# An antibody Fv on the helical face of a TusA family protein

The binder covers a mostly helical surface of a TusA family sulfurtransferase from an Armatimonadota bacterium, where a hydrophobic patch lies beside lysine and arginine side chains. All structures and binding outcomes here are computed predictions, with nothing measured.

Target sequence: MTEIKADASLDCKGLLCPKPMVEMFKKMRGLIPGQILEVLSDDELAKKNIPDWCTKTGNEYLGFTEENKLLRFFVKKRA

Starting Fv: VH: DVQLQESGPSLVKPSQTLSLTCSVTGDSITNGLWSWIRKFPGNRLEYMGYVTDKGITVYNPSLKSRISITRDTSKNQYYLDLNSVTTEDTATYYCANEDFDYWGQGTLVTVSA VL: DIVLTQSPATLSVTPGNSVSLSCRASQSVFIALHWYQQKSHESPRLLIKFTSMSASGIPSRFSGSGSGTDFTLSINSVETEDFGMYFCQQVFELPLTFGGGTKLEIK

Computed backbone of the complex, before any changes:
Amino acid sequence: MTEIKADASLDCKGLLCPKPMVEMFKKMRGLIPGQILEVLSDDELAKKNIPDWCTKTGNEYLGFTEENKLLRFFVKKRA
Amino acid sequence: DVQLQESGPSLVKPSQTLSLTCSVTGDSITNGLWSWIRKFPGNRLEYMGYVTDKGITVYNPSLKSRISITRDTSKNQYYLDLNSVTTEDTATYYCANEDFDYWGQGTLVTVSA
Amino acid sequence: DIVLTQSPATLSVTPGNSVSLSCRASQSVFIALHWYQQKSHESPRLLIKFTSMSASGIPSRFSGSGSGTDFTLSINSVETEDFGMYFCQQVFELPLTFGGGTKLEIK
């Protein structure tokens, strides 16, 4: 398994809905198509909410990793 | 407290380049995104483009062949160049920060022979 | 480009009454819609960000609602300083676009 290399990182630890989604919109504007954003979260609901955000915005969801309840999500900016 | 201020000529002749400066205080232009917006007579607003914290630019496609946004981080300023202007480019020009909660005062630029 | 259509173009109201301003998008912008107030000879003032989040320092009589394609700015008990232009803006996809505005004026 190849580790995904992110082009930018967004720390959403301690944030509650809808704030992570607002921060993702803002951070994505700073990226160019094809770049990968890493989103850090400690909220179990992010496992559902981040893929849903990707579906609604057309960005590509690449998956997540979890270590000791820290979640790292990877999202690729659409063309 | 963040402040933005536009400066530049108020009159530009057709076919020339419109050049404006946005001076930023209270924040570094290496933080976040920095935008140019214009408002035409008749209250129509147009988003022109932005420069990122890494110096990458993104332009409205309607202006892509004519627009250039640059910056000088040592002066904490970013710039708008709009080439080959016509009377249709007459507008009030604004600079704004990433969150759109801080705007400059606006500068009216008239394009007239 | 995503077209934002604001209605009505002009809204006349007596101070103390409540009003709602409409912004309709030509395609879904999810929750990525902002509202601005602009008075004569002033810069736009951000009122509401991301559909319903109040910007800093904005009076509580301003509120936003909606999602997808239909959005509303509500002003509860309009005050005399509220008269002016109101614009919506989508921040969902480039190019970012604005609505044509609603003029709020004294009846």
């Amino acid at each position: 398994m190849t580790e995904i290399k992110a082009d930018a990182s967004l720390d959403c630890k301690g944030l509650l809905c809808p704030k992570p989604m607002v921060e993702m919109f803002k951070k994505m504007r700073g990226l160019i198509p094809g770049q990968i954003l890493e989103v850090l979260s400690d909220d179990e609901l992010a496992k559902k909410n981040i893929p849903d955000w990707c579906t609604k915005t057309g960005n590509e969801y690449l998956g997540f990793t979890e270590e000791n309840k820290l979640l790292r999500f990877f999202v690729k900016k659409r063309a | 407290d963040v402040q933005l201020q536009e400066s530049g000529p108020s009159l530009v002749k057709p076919s020339q380049t419109l050049s404006l400066t946005c001076s930023v205080t209270g924040d570094s232009i290496t933080n976040g995104l920095w935008s140019w917006i214009r408002k035409f007579p008749g209250n129509r607003l147009e988003y022109m483009g932005y420069v990122t914290d890494k110096g990458i630019t993104v332009y409205n496609p309607s202006l892509k062949s004519r627009i250039s946004i640059t910056r000088d981080t040592s002066k904490n300023q970013y710039y708008l160049d709009l080439n080959s202007v016509t009377t249709e480019d007459t507008a009030t020009y604004y600079c704004a920060n990433e969150d759109f909660d801080y705007w400059g005062q606006g500068t009216l630029v008239t394009v007239s022979a | 480009d995503i077209v934002l259509t604001q209605s009505p173009a002009t809204l006349s109201v007596t101070p103390g009454n409540s009003v709602s301003l409409s912004c309709r998008a030509s395609q879904s912008v999810f929750i990525a819609l902002h509202w601005y107030q602009q008075k004569s000879h002033e810069s736009p003032r951000l009122l509401i960000k991301f559909t319903s989040m109040s910007a800093s320092g904005i009076p509580s009589r301003f509120s936003g609602s909606g999602s997808g394609t239909d959005f509303t700015l509500s002003i509860n008990s309009v005050e005399t300083e509220d008269f002016g232009m109101y614009f919506c803006q989508q921040v969902f996809e480039l190019p970012l676009t604005f609505g044509g505005g609603t003029k709020l004026e004294i009846k």

Heavy- and light-chain residues carry the prefixes H: and L:, and target residues carry none. Numbering is sequential along each chain and follows no antibody scheme.

## The helix around F25

The first mutant changes F to W at position L:50, in CDR-L2, where the phenylalanine rests against V22 and F25. Once tryptophan is in the sequence, predicted affinity is higher, and this becomes the running best. The indole keeps those contacts and reaches K26, probably because the larger ring covers more of the helix. Elsewhere, H:I56 meets I32.

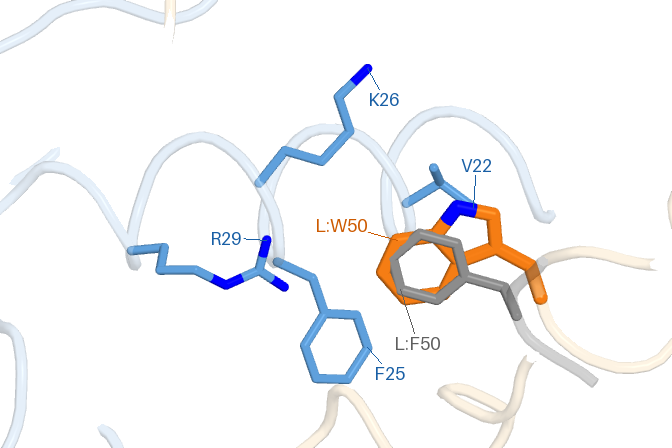
F to W at position L:50 beside V22, F25, K26 and R29, with the old side chain gray, the new one orange and target residues blue. Here and below, any dashes link polar atoms that lie close in one sampled model; the text counts only contacts that most of the models share.

Next come I to V at position H:56, which touches I32, and A to E at position L:32, which sits against F25. This mutant is predicted to perform far worse than the running best. It has no reliable modelled pose, so its contacts cannot be read. Forcing a carboxylate against F25 is a plausible cause, though this pair alone cannot establish that.

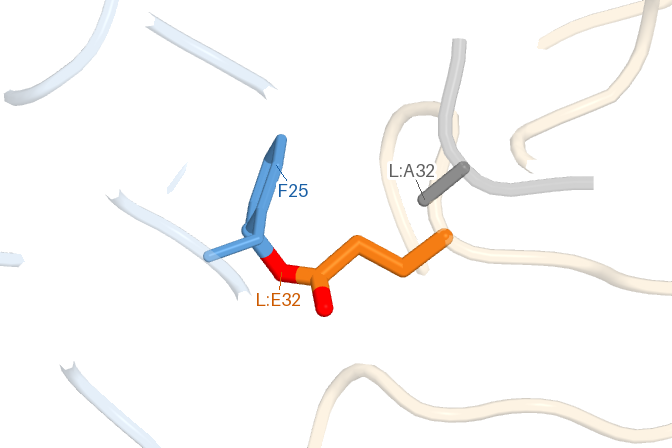
A to E at position L:32, with target F25.

## R29 and nearby I32

We then change L to E at position L:94, a CDR-L3 leucine with no persistent target contact. The change raises predicted affinity and is carried forward. The glutamate forms a salt bridge with R29, which also gains a hydrogen bond from H:Y47 and packing from L:L96, while losing its hydrogen bond to the L:V91 backbone. Giving the arginine a complementary charge is the likely benefit.

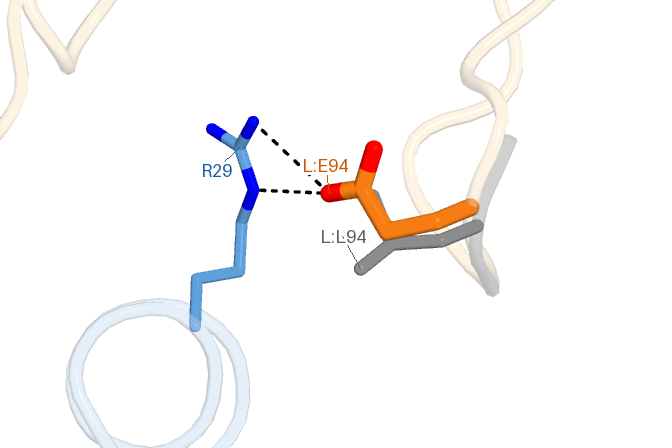
L to E at position L:94, with target R29.

Now I to V at position H:56 is made alone, at a CDR-H2 residue that only grazes I32. Predicted binding moves in neither direction, and isoleucine stays. Valine grazes I32 too, and L:L96 slips off R29 at no evident cost. This tolerance points to the glutamate at L:32 as the trouble in the earlier pair.

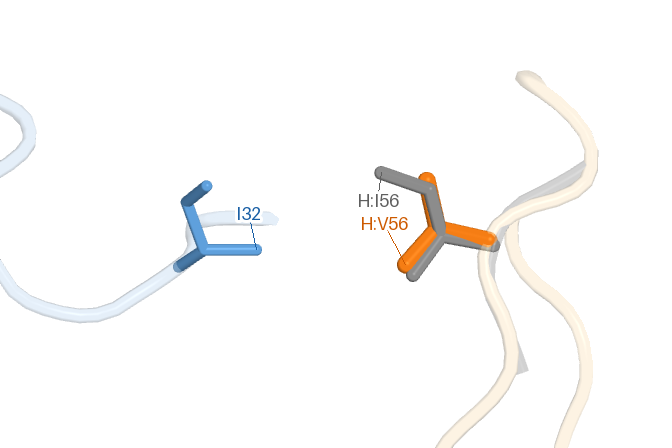
I to V at position H:56, with target I32.

## The aromatic patch and its charged border

In CDR-L1 we change F to Y at position L:30, whose ring lies against M21, F25, W53 and K56. With tyrosine in place, predicted affinity is essentially unchanged, so phenylalanine is retained. The M21 contact goes, as does that of L:L96 with R29, but the ring still meets F25, W53 and K56, which seems sufficient.

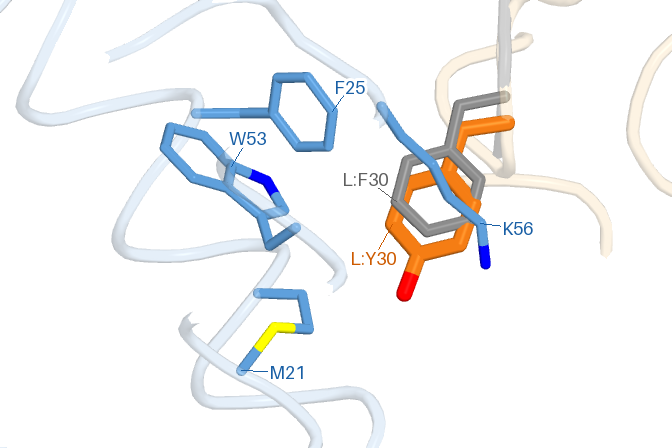
F to Y at position L:30, with target M21, F25, W53 and K56.

A CDR-H3 mutant combines D to I at position H:99 with F to V at position H:100. The aspartate forms a salt bridge with K26, and the phenylalanine brushes R29. The pair is predicted to bind less well than the running best. Isoleucine only skims K26 and R29, and valine makes no lasting contact. Losing the charge pair may matter, but the two changes cannot be separated.

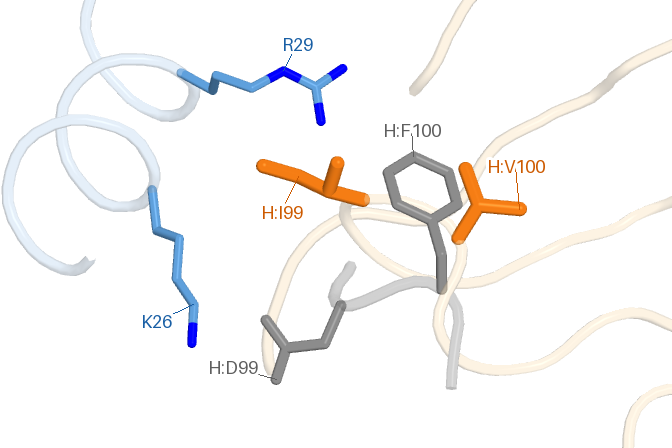
D to I at position H:99 and F to V at position H:100, with target K26 and R29.

In CDR-L3, F to L at position L:92 replaces a ring lying against F25 and T57. This lowers predicted affinity. Leucine reaches the same residues, but L:F30 loses W53 and L:W50 loses K26. The broad ring may help seat the neighboring aromatics as well as covering its own patch.

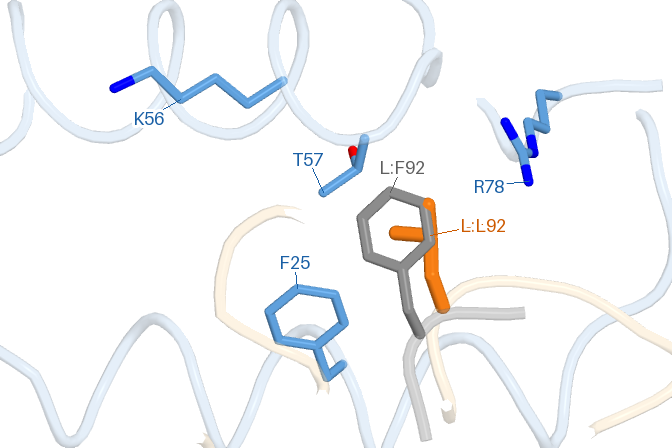
F to L at position L:92, with target F25, K56, T57 and R78.

The next mutant pairs D to F at position H:99 with E to Q at position L:93, residues that form salt bridges with K26 and R78 respectively. Predicted binding falls steeply. Phenylalanine lies against K26, glutamine hydrogen-bonds to R78, and L:L96 leaves R29. Neutral contacts appear to be poor substitutes for charge pairing here, although each change's share is unknown.

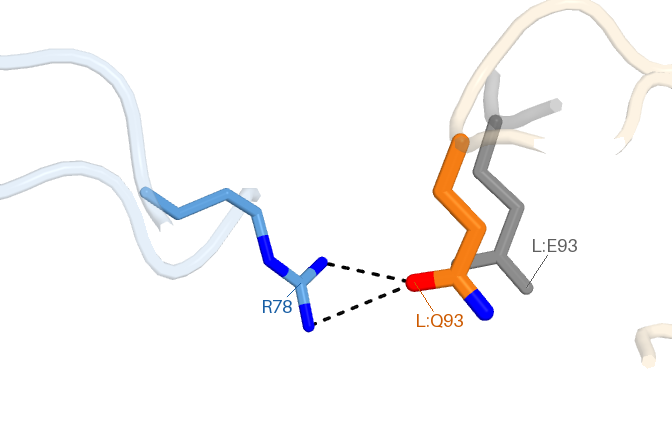
E to Q at position L:93, with target R78.

## The edge at K19 and V22

Here I to V at position H:56 accompanies M to E at position L:53. The isoleucine lightly touches I32, and the CDR-L2 methionine lightly touches K19 and V22. With both changes in, predicted affinity is lower. Valine still grazes I32, but glutamate finds no stable partner, even with K19 nearby. L:F30 also loses M21, and L:L96 loses R29. Since valine alone is neutral, the glutamate is the likely cause, perhaps because it puts an unpaired charge near V22.

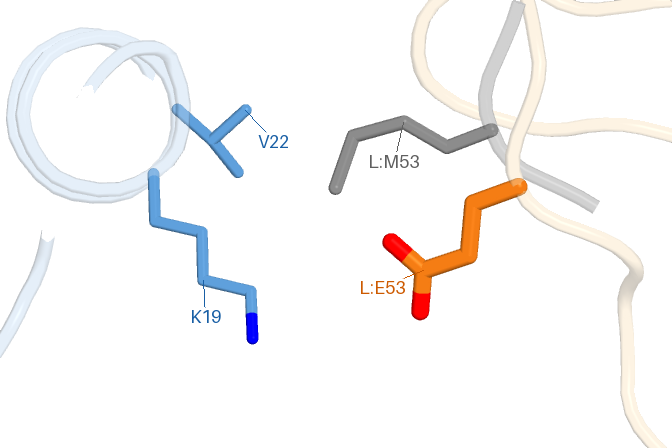
M to E at position L:53, with target K19 and V22.

M to E at position L:53 is then combined with W to F at position L:50, replacing the indole that covers V22, F25 and K26. This mutant is expected to bind more weakly than the running best. Glutamate again goes unpaired, and L:L96 leaves R29. Phenylalanine touches the same residues as tryptophan, so any advantage of the indole probably lies in the extent of its packing. Either change could contribute to the loss.

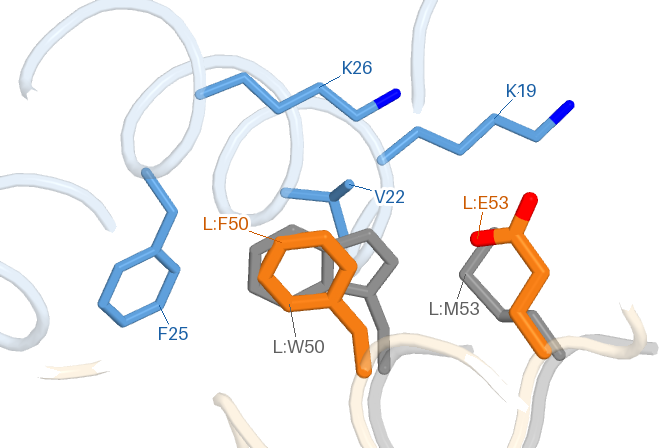
W to F at position L:50 and M to E at position L:53, with target K19, V22, F25 and K26.

## CDR-H1 and CDR-L1 on the target surface

We change L to Y at position H:33, where the CDR-H1 leucine leans on R29. The change reduces predicted affinity. Tyrosine keeps R29, meets G30 and hydrogen-bonds to the G30 backbone, while L:L96 loses R29. These contacts do not explain the decline, though the ring may be too bulky for the site.

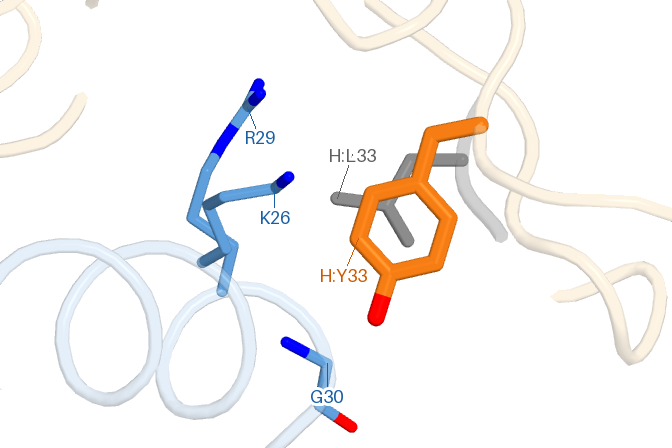
L to Y at position H:33, with target K26, R29 and G30.

In CDR-L1, I to L at position L:31 alters a residue at the fringe of P18, V22 and F25. The predicted effect on binding is downward. Leucine makes the same light contacts, and L:L96 loses R29, as it also does in neutral mutants. The contacts offer no clear reason, but β-branching might help shape the loop.

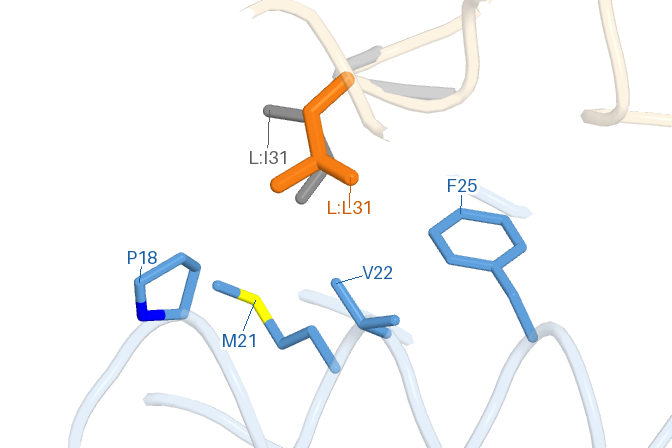
I to L at position L:31, with target P18, M21, V22 and F25.

## The residues surrounding R29

Next is L to P at position L:96, the CDR-L3 leucine resting against R29. With proline there, predicted affinity stays about the same, and leucine is kept. Proline only brushes the arginine, which suggests that the leucine's easily lost contact contributes little.

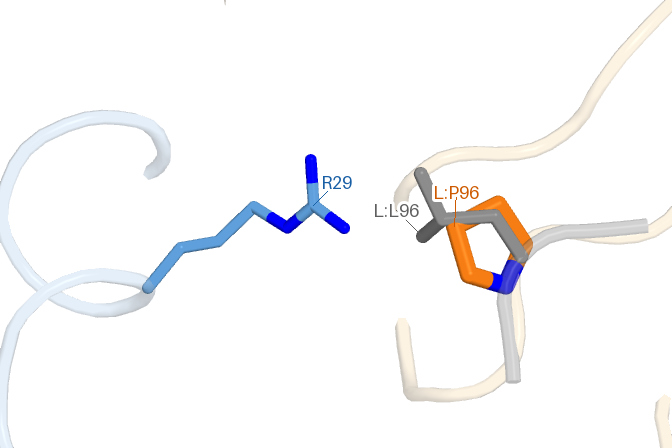
L to P at position L:96, with target R29.

In CDR-H2, Y to R at position H:50 replaces a tyrosine that lies against R29 and hydrogen-bonds to its backbone. The mutant is predicted to perform on par with the running best and is not adopted. Arginine preserves the hydrogen bond but gives up the packing and brings a positive charge near K77, while L:L96 loses R29. The ring therefore seems dispensable.

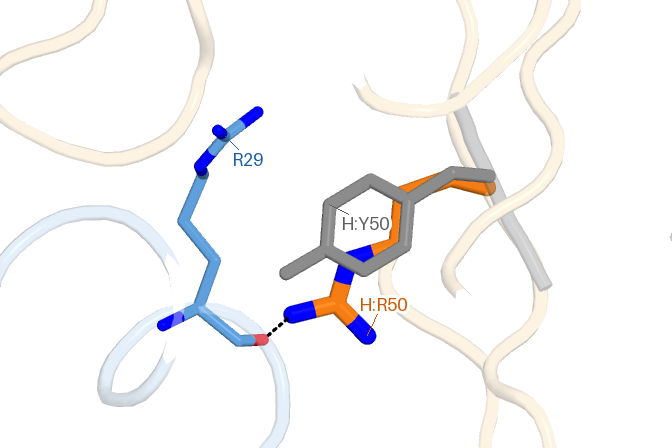
Y to R at position H:50, with target R29.

With L to G at position H:33, the side chain leaning on R29 is removed altogether. This weakens predicted binding. Glycine makes no consistent contact, H:Y50 loses its hydrogen bond to R29, and L:F30 loses W53, although a backbone hydrogen bond appears between H:E98 and R29. The site probably needs some nonpolar bulk against the arginine.

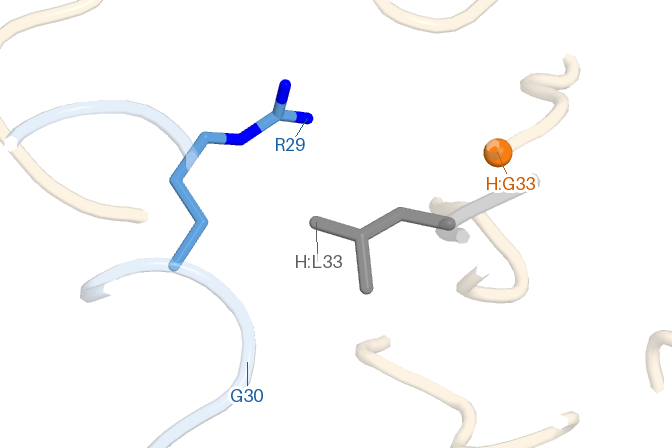
L to G at position H:33, with target R29 and G30.

Another mutant combines L to I at position H:33 with L to F at position L:96, replacing two leucines that touch R29. Predicted binding moves upward, and this becomes the running best. Both new side chains lie against R29, and H:E98 gains a salt bridge to it. H:Y47 and H:Y50 lose their hydrogen bonds to that residue, and H:Y50 its packing too. The arginine may be better seated in this arrangement, but neither change can be credited alone.

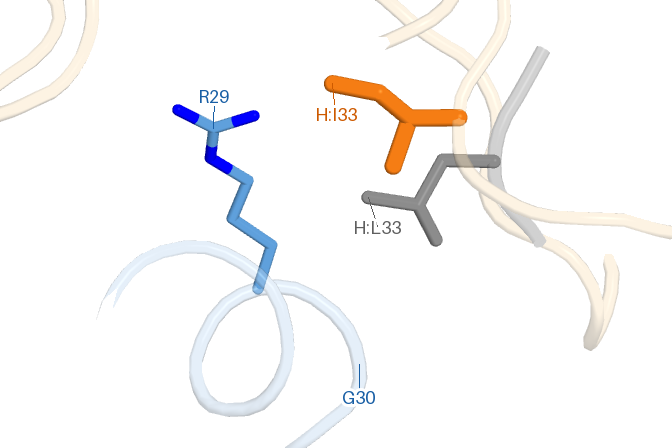
L to I at position H:33, with target R29 and G30.

## What this surface wants

The best design overall carries L:W50, L:E94, H:I33 and L:F96. It has a confidently modelled interface and is predicted to bind far better than the starting Fv.

Final Fv: VH: DVQLQESGPSLVKPSQTLSLTCSVTGDSITNGIWSWIRKFPGNRLEYMGYVTDKGITVYNPSLKSRISITRDTSKNQYYLDLNSVTTEDTATYYCANEDFDYWGQGTLVTVSA VL: DIVLTQSPATLSVTPGNSVSLSCRASQSVFIALHWYQQKSHESPRLLIKWTSMSASGIPSRFSGSGSGTDFTLSINSVETEDFGMYFCQQVFEEPFTFGGGTKLEIK

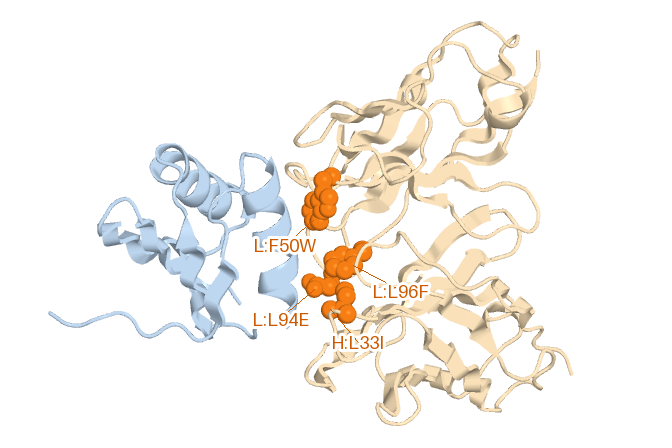
The final complex, with the target pale blue, the binder pale orange and side chains that differ from the start as orange spheres.

The predictions favor aromatic cover over the patch centered on F25: phenylalanine or tyrosine at L:30, tryptophan at L:50 and phenylalanine at L:92. Between them, small L:A32 sits against F25 and is best left uncharged.

Along the basic border, they favor acids that can reach a partner, with H:D99 at K26 and H:E98 at R29. Glutamate at L:94 improves predicted binding when introduced, and L:E93 pairs with R78 earlier in the run, though neither bridge is among the final model's listed contacts. R29 also appears to suit nonpolar flanks, supplied together by a medium-sized aliphatic residue at H:33 and phenylalanine at L:96.

H:50 and H:56 tolerate the substitutions tried. The predictions argue against glutamate at L:32 or L:53, tyrosine or glycine at H:33, leucine at L:31 or L:92, and neutralizing H:D99 and L:E93 together.